# A Nanobody Against a HicB Family Protein: Mutations at a Mostly Helical Epitope

The surface covered by the binder centred on one target helix, which presented M44 and L48 among the acidic residues E40, E47 and E51. Beside it lay a strand edge, T25 to F27, and the loop P22 to C24. A second patch, including V112, D116, V120 and R123, bordered the other side. The target was a HicB family protein from Desulfovibrionaceae; such proteins are best known as antitoxins of bacterial toxin-antitoxin systems. The binder was a nanobody, a single antibody domain that makes contact mainly through three loops, CDR1 to CDR3. Structures and binding effects alike were computed, the latter by scoring interfaces that a model had generated, and nothing was measured.

Residues are numbered sequentially along each chain, not by an antibody scheme.

Target sequence: MKYMALLNKEKHGFGVSFPDFPDCTTFGADEEEAVDMAHEALAMFVELQLESGMDLPEPMSKQDVLDLPGTGDKKIFGVEVSDDGTDFEAVELTLHRYLLERIEQYADKYGVAPADFLAVAAREAMRKDVFKE

Starting nanobody, the first incumbent: QVQLQESGGGLVQAGGSLRLSCAASGSVDSIYYTGWYRQAPGKQRELVAVISVDARVMADSVKGRFTISRDNAKNTVYLQMDSLRPEDTAVYYCNADGLRDGKDRYWGQGTQVTVSS

Structure prediction before any mutation:
């Protein structure tokens, strides 16, 4: 399912809201981070809604959102989310054992799962465009 | 199993601030999301905020006034509550969601927040 998100400039970054989910807002320090957080936040919120036995609303169209009051100064974009809570996929990775050990030790030191550390690290690497010449 | 311990509630005047803490212990590596819910008398429990490793959701009613954060080394999630209003009066519950399919949901016992006018 695809829900519209609204992006707006705030004092300390960019806010994101979802017209179909008034209780779901998020933010990022810049526009790219705010869009990344919108995907993660909506997936998390939808999972919580379904776990609570609540139905998901029928998505508003882009035009329905544009017709809402107070949207004229905001950017609009679509966010995909699964309607059955299957937004996570398991993947198998082959890593050098010493790198894996370092990943596990670092994650354990900071009380995070290795998969969560890898997700943060990947987002940072992409934001910095680490392979750019 | 995960145990959650809330702290930081109390009585405060409107416009004041409080900081709630939720310390997790036990099988904490199983936690994907940690959040705050609140329940006012005669009302249903409602989501206030939830946090993953780096993503946050805030209810619109508290956006700009409340901030959720985490200290991973202490396995502790914080709710900083600023510009408090009488309608924020409720019991605040910490919740941790351990598995993607929701089988391991944990709740704290709650902490009372009372905002006087």

## 1. Y33->D

The mutation Y33->D, in CDR1, gave a design predicted to bind far worse than the incumbent, which was kept. In the starting interface, the binder's Y33 lay against M44 and F88 of the target and hydrogen-bonded to E47. Aspartate is smaller, lacks the aromatic ring and carries a negative charge, which probably suited neither the greasy contacts nor the neighbouring E47. The model did not settle on a reliable placement for D33, so its new surroundings remain unknown.

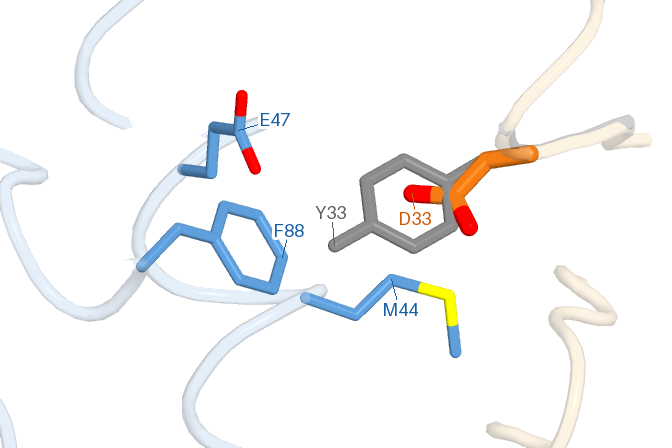
Close-up of Y33->D laid onto the earlier design's pose, with the old side chain in gray, the new one in orange and target residues M44, E47 and F88 in blue. The close-ups each come from a single predicted structure, whose polar contacts are dashed; a bond that most other predictions lack is treated as absent in the text.

## 2. Y32->R, L99->E and D101->E

Y32->R in CDR1 was combined with L99->E and D101->E in CDR3, and this design was predicted to bind better than the incumbent. All three mutations were carried forward. Y32 had made no steady contact with the target, whereas R32 formed salt bridges with E47 and E51. L99 had only brushed those two residues, and neither E99 nor E101 made a lasting contact. Opposite charges meeting on the acidic helix may account for the gain, although the three mutations were not separated. Elsewhere, Y33 now touched L48, V53 reached V112, and the backbone of D60 bonded to that of P22.

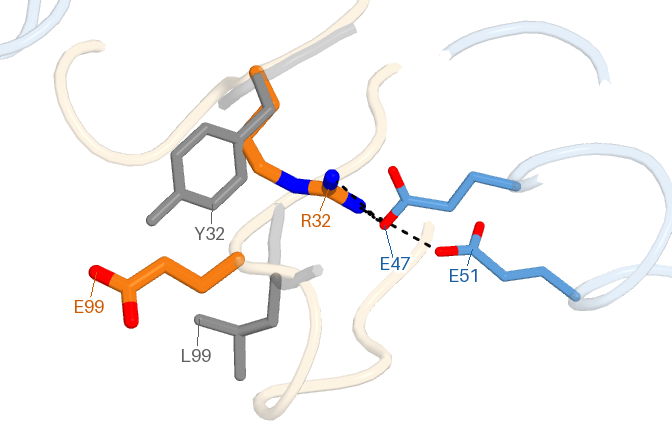
Close-up of Y32->R and L99->E, with target residues E47 and E51.

## 3. D29->L, R32->N and M58->L

With D29->L and R32->N in CDR1 and M58->L in CDR2, the design was predicted to bind far worse, and the incumbent stayed in place. R32 gave up its salt bridges with E47 and E51, and N32 merely grazed D116. D29 had sat near D108, a like charge; L29 removed that clash but gained only slight contact around V112. L58 kept the backbone hydrogen bonds to T25 that M58 had made. Losing the positive charge at position 32 is a plausible cause, but the bundle does not isolate it.

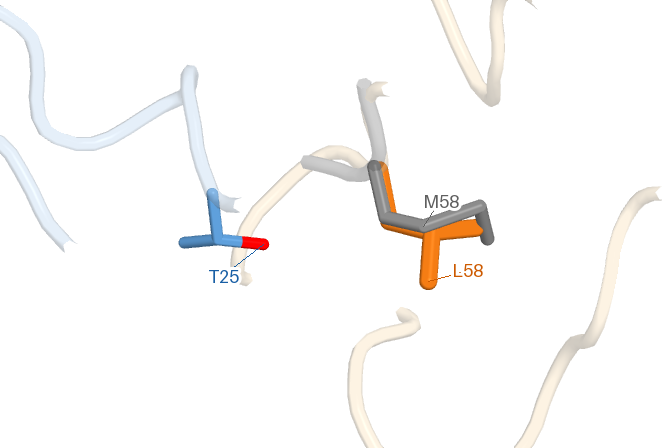
Close-up of M58->L, with target residue T25.

## 4. R32->L, D54->E and V57->G

The combination of R32->L in CDR1 with D54->E and V57->G in CDR2 was predicted to bind far worse than the incumbent, which therefore remained. Three established features were disturbed: the salt bridges of R32 with E47 and E51, the contact of D54 with V120, and the packing of V57 on C24, A41 and M44. Leucine has no charge to offer the acidic helix, and glycine has no side chain to fill the space beside M44. Either could have contributed. No trustworthy pose was obtained, so the new contacts cannot be described.

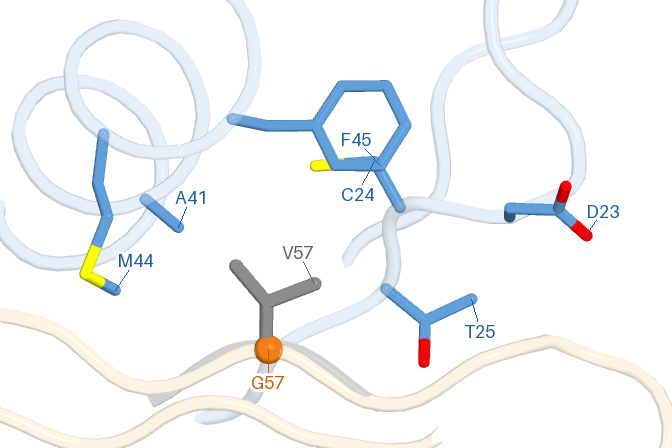
Close-up of V57->G laid onto the earlier design's pose, with target residues D23, C24, T25, A41, M44 and F45.

## 5. R100->Y

R100->Y, a single mutation in CDR3, was predicted to leave binding about the same, and it was not carried forward. R100 had rested against E47 and F88. Y100 kept the contact with F88, let go of E47 and hydrogen-bonded to D116 instead. The aromatic ring and polar hydroxyl of tyrosine probably made up for what the arginine had supplied.

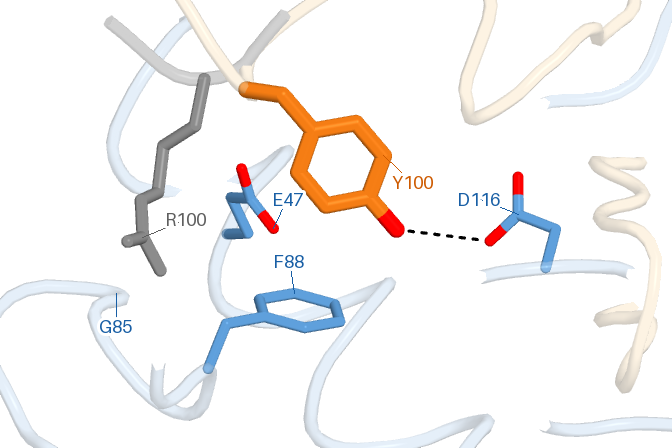
Close-up of R100->Y, with target residues E47, G85, F88 and D116.

## 6. Y33->P, S52->V and V57->Y

Y33->P in CDR1 was tried with S52->V and V57->Y in CDR2. Far worse binding than the incumbent's was predicted, and none of the three was kept. Y33 had been packing on M44, E47 and L48 while hydrogen-bonding to E47; proline cannot supply that side-chain hydrogen bond. V57 had filled a small greasy site formed by C24, A41 and M44, where tyrosine may have been too large. S52 had scarcely met M44. The modelled pose was again unreliable, leaving the share of each mutation open.

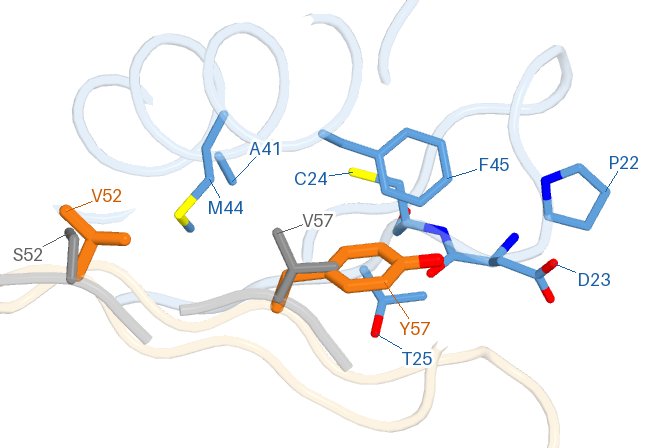
Close-up of V57->Y and S52->V laid onto the earlier design's pose, with target residues P22, D23, C24, T25, A41, M44 and F45.

## 7. R32->I, Y33->F and D97->V

The design carrying R32->I and Y33->F in CDR1 and D97->V in CDR3 was predicted to bind far worse, so the incumbent was unchanged. Isoleucine could not replace the salt bridges of R32 with E47 and E51, and phenylalanine lacked the hydroxyl through which Y33 could bond to E47. D97 had stood near E51 with the same charge, so its removal might have been expected to help. Any such benefit did not rescue the design. The likeliest explanation is the loss of polar partners for E47, but no confident pose supports it.

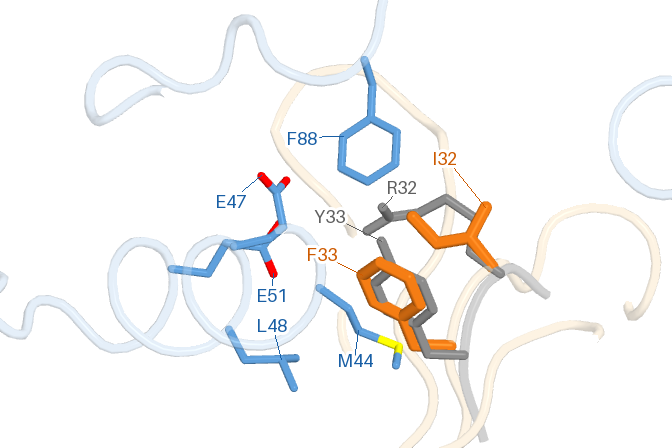
Close-up of Y33->F and R32->I, with target residues M44, E47, L48, E51 and F88.

## 8. V50->Y

Replacing V50 in CDR2 with tyrosine, V50->Y, was predicted to make binding worse, and valine was retained. Y50 still packed on M44 and L48, just as V50 had. The differences appeared around it: R32 lost its salt bridge with E51, Y33 its contact with L48, and V53 its contact with V112, while D97 came near the like-charged E47. R105 did gain a salt bridge with E51. Tyrosine's extra bulk probably disturbed these neighbours without improving the local packing.

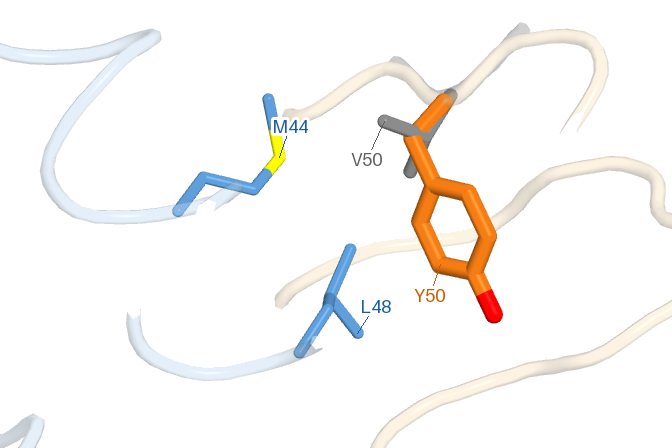
Close-up of V50->Y, with target residues M44 and L48.

## 9. D54->T

The single mutation D54->T, in CDR2, was predicted to bind better than the incumbent and was carried forward. D54 had packed on V120. T54 instead hydrogen-bonded to E40, and its backbone bonded to R123. Exchanging an acid for a neutral, polar residue probably suited a position close to E40. The gain came despite the loss of V53's contact with V120 and R105's hydrogen bond to S52.

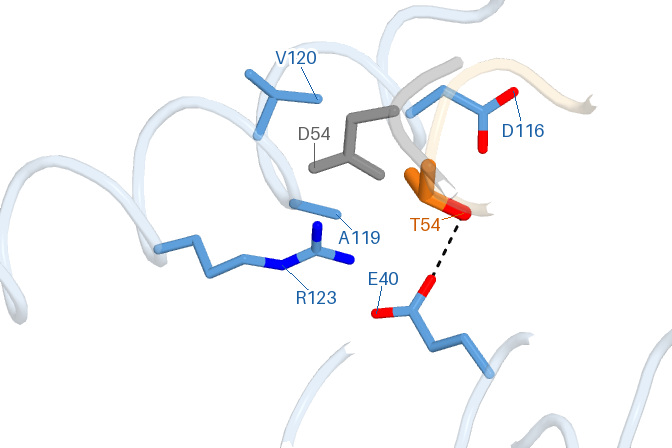
Close-up of D54->T, with target residues E40, D116, A119, V120 and R123.

## 10. Y33->I, A59->S and D97->Y

Y33->I in CDR1, A59->S in CDR2 and D97->Y in CDR3 together gave a design predicted to bind better, and all three joined the incumbent. I33 kept the greasy contacts with M44 and L48 but gave up the hydrogen bond to E47. Y97 took over that bond and packed on E47, L48 and E51, where D97 had placed a like charge near E51. S59 touched P22, D23 and T25 only lightly. The exchange at position 97 offers the clearest reason for the gain, though it was not tested alone. R32 lost its salt bridge with E51 but kept the one with E47.

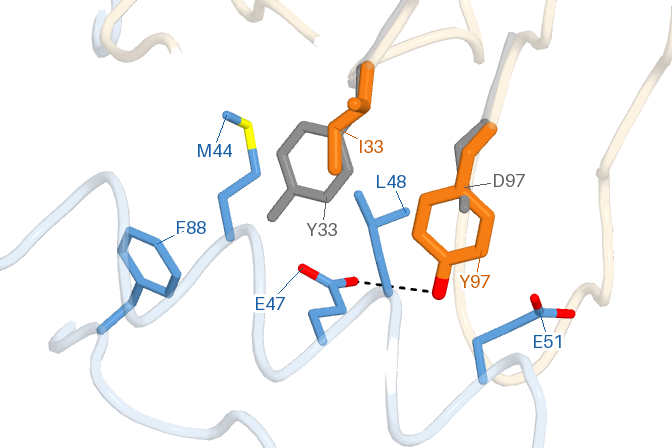
Close-up of Y33->I and D97->Y, with target residues M44, E47, L48, E51 and F88.

## 11. D104->E

For D104->E, in CDR3, binding was predicted to be about the same, and the incumbent was kept. Neither D104 nor E104 made a steady contact with the target. Both are acidic, so little change in chemistry was expected. The one recorded loss was the packing of R100 on E47.

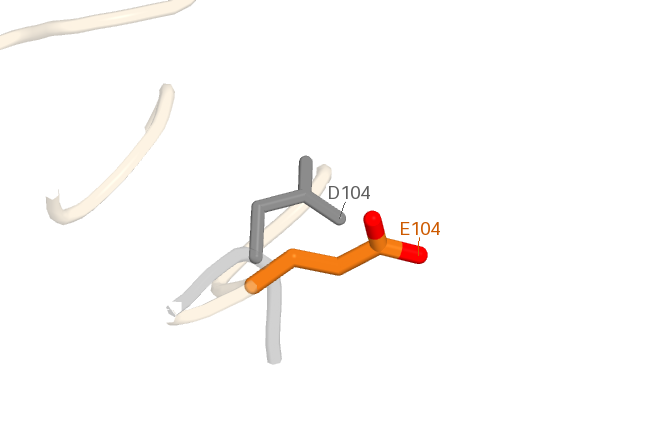
Close-up of D104->E, with no target residue close enough to be drawn.

## 12. V53->P

V53->P, in CDR2, likewise produced no appreciable change in predicted binding and was not adopted. P53 packed on V112 and D116 exactly as V53 had, which fits the even result: both side chains are small and nonpolar. D60 lost its contact with T25, and R100 its packing on E47.

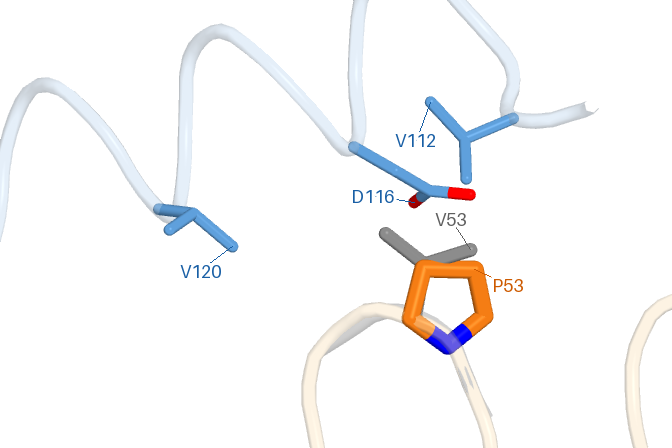
Close-up of V53->P, with target residues V112, D116 and V120.

## 13. T34->M

T34->M, at the end of CDR1, was predicted to bind better than the incumbent and was carried forward. Neither T34 nor M34 held a steady contact with the target. Nearby changes were modest: the backbone of A73 bonded to that of Y110, while N72 lost its packing on the same residue. Any effect of M34 was presumably indirect, and the contacts do not explain it.

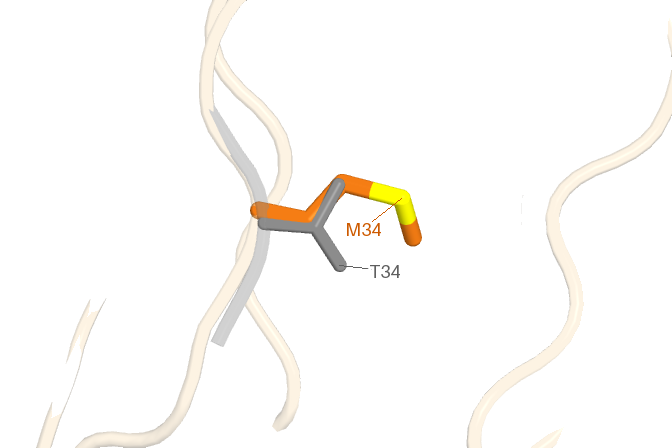
Close-up of T34->M, with no target residue close enough to be drawn.

## 14. R32->Y, S59->W and R100->K

R32->Y in CDR1, S59->W in CDR2 and R100->K in CDR3 were combined in a design predicted to bind far worse, and the incumbent stood. R32 and R100 had both formed salt bridges with E47. Y32 packed on F88 instead, and K100 found no steady partner, so E47 lost both positive charges, a probable cause of the decline. W59 packed on C24 and F45 but gave up the hydrogen bond of S59 to D23. R56 also lost its hydrogen bonds to T26 and F27.

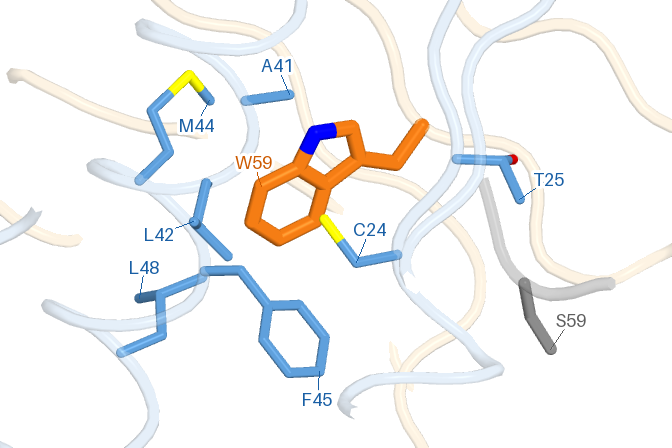
Close-up of S59->W, with the old binder laid onto the new pose and target residues C24, T25, A41, L42, M44, F45 and L48.

## 15. R32->P, T54->V and S59->A

The design with R32->P in CDR1 and T54->V and S59->A in CDR2 was predicted to bind far worse than the incumbent, and none of these mutations was kept. P32 made no steady contact in place of the salt bridge with E47. V54 still packed on E40 but lost the hydrogen bonds to E40 and R123, and A59 lost the one to D23. R100 also released E47. Nonpolar side chains had replaced polar or charged ones at all three positions, which probably explains the fall, though not how it was shared.

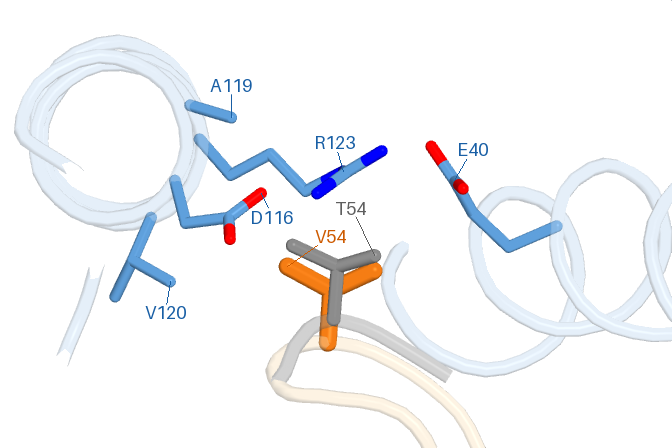
Close-up of T54->V, with target residues E40, D116, A119, V120 and R123.

## The best design

The best design was the one completed by T34->M. It also carried Y32->R, Y33->I, D54->T, A59->S, D97->Y, L99->E and D101->E, and was predicted to bind far better than the starting nanobody.

Final sequence: QVQLQESGGGLVQAGGSLRLSCAASGSVDSIRIMGWYRQAPGKQRELVAVISVTARVMSDSVKGRFTISRDNAKNTVYLQMDSLRPEDTAVYYCNAYGEREGKDRYWGQGTQVTVSS

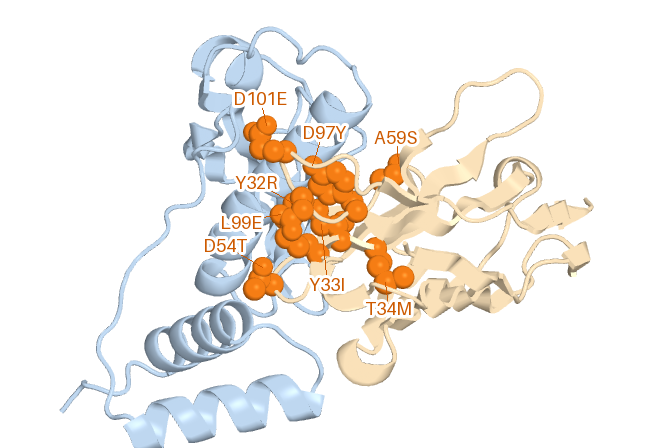
The whole final complex, with the target in pale blue, the binder in pale orange and the side chains that differ from the start as orange spheres.

## What this target wants from a binder

The predictions favored positive charge facing the acidic helix. Arginine at position 32 met E47, and every design that replaced it fared far worse, although always alongside other mutations. Position 100 was more forgiving: arginine and tyrosine scored alike, while lysine appeared only in a failed combination.

Around M44 and L48, the predictions favored compact greasy side chains. Valine served at 50, where tyrosine alone was worse, and at 57, where glycine and tyrosine each failed in company. Isoleucine was accepted at 33 once tyrosine at 97 could bond to E47; aspartate at 33 was strongly disfavored on its own.

Nearer E40, threonine at 54 was preferred to aspartate. Serine at 59 could bond to D23, but its own contribution was never isolated. The backbone pairing of M58 with T25 was worth preserving, and position 53 accepted valine or proline equally.

What the predictions advise against is acid placed close to E40, E47 or E51, bulk forced into the small sites beside M44, and the loss of polar partners for E47. The benefit of methionine at 34 is best treated as an unexplained prediction.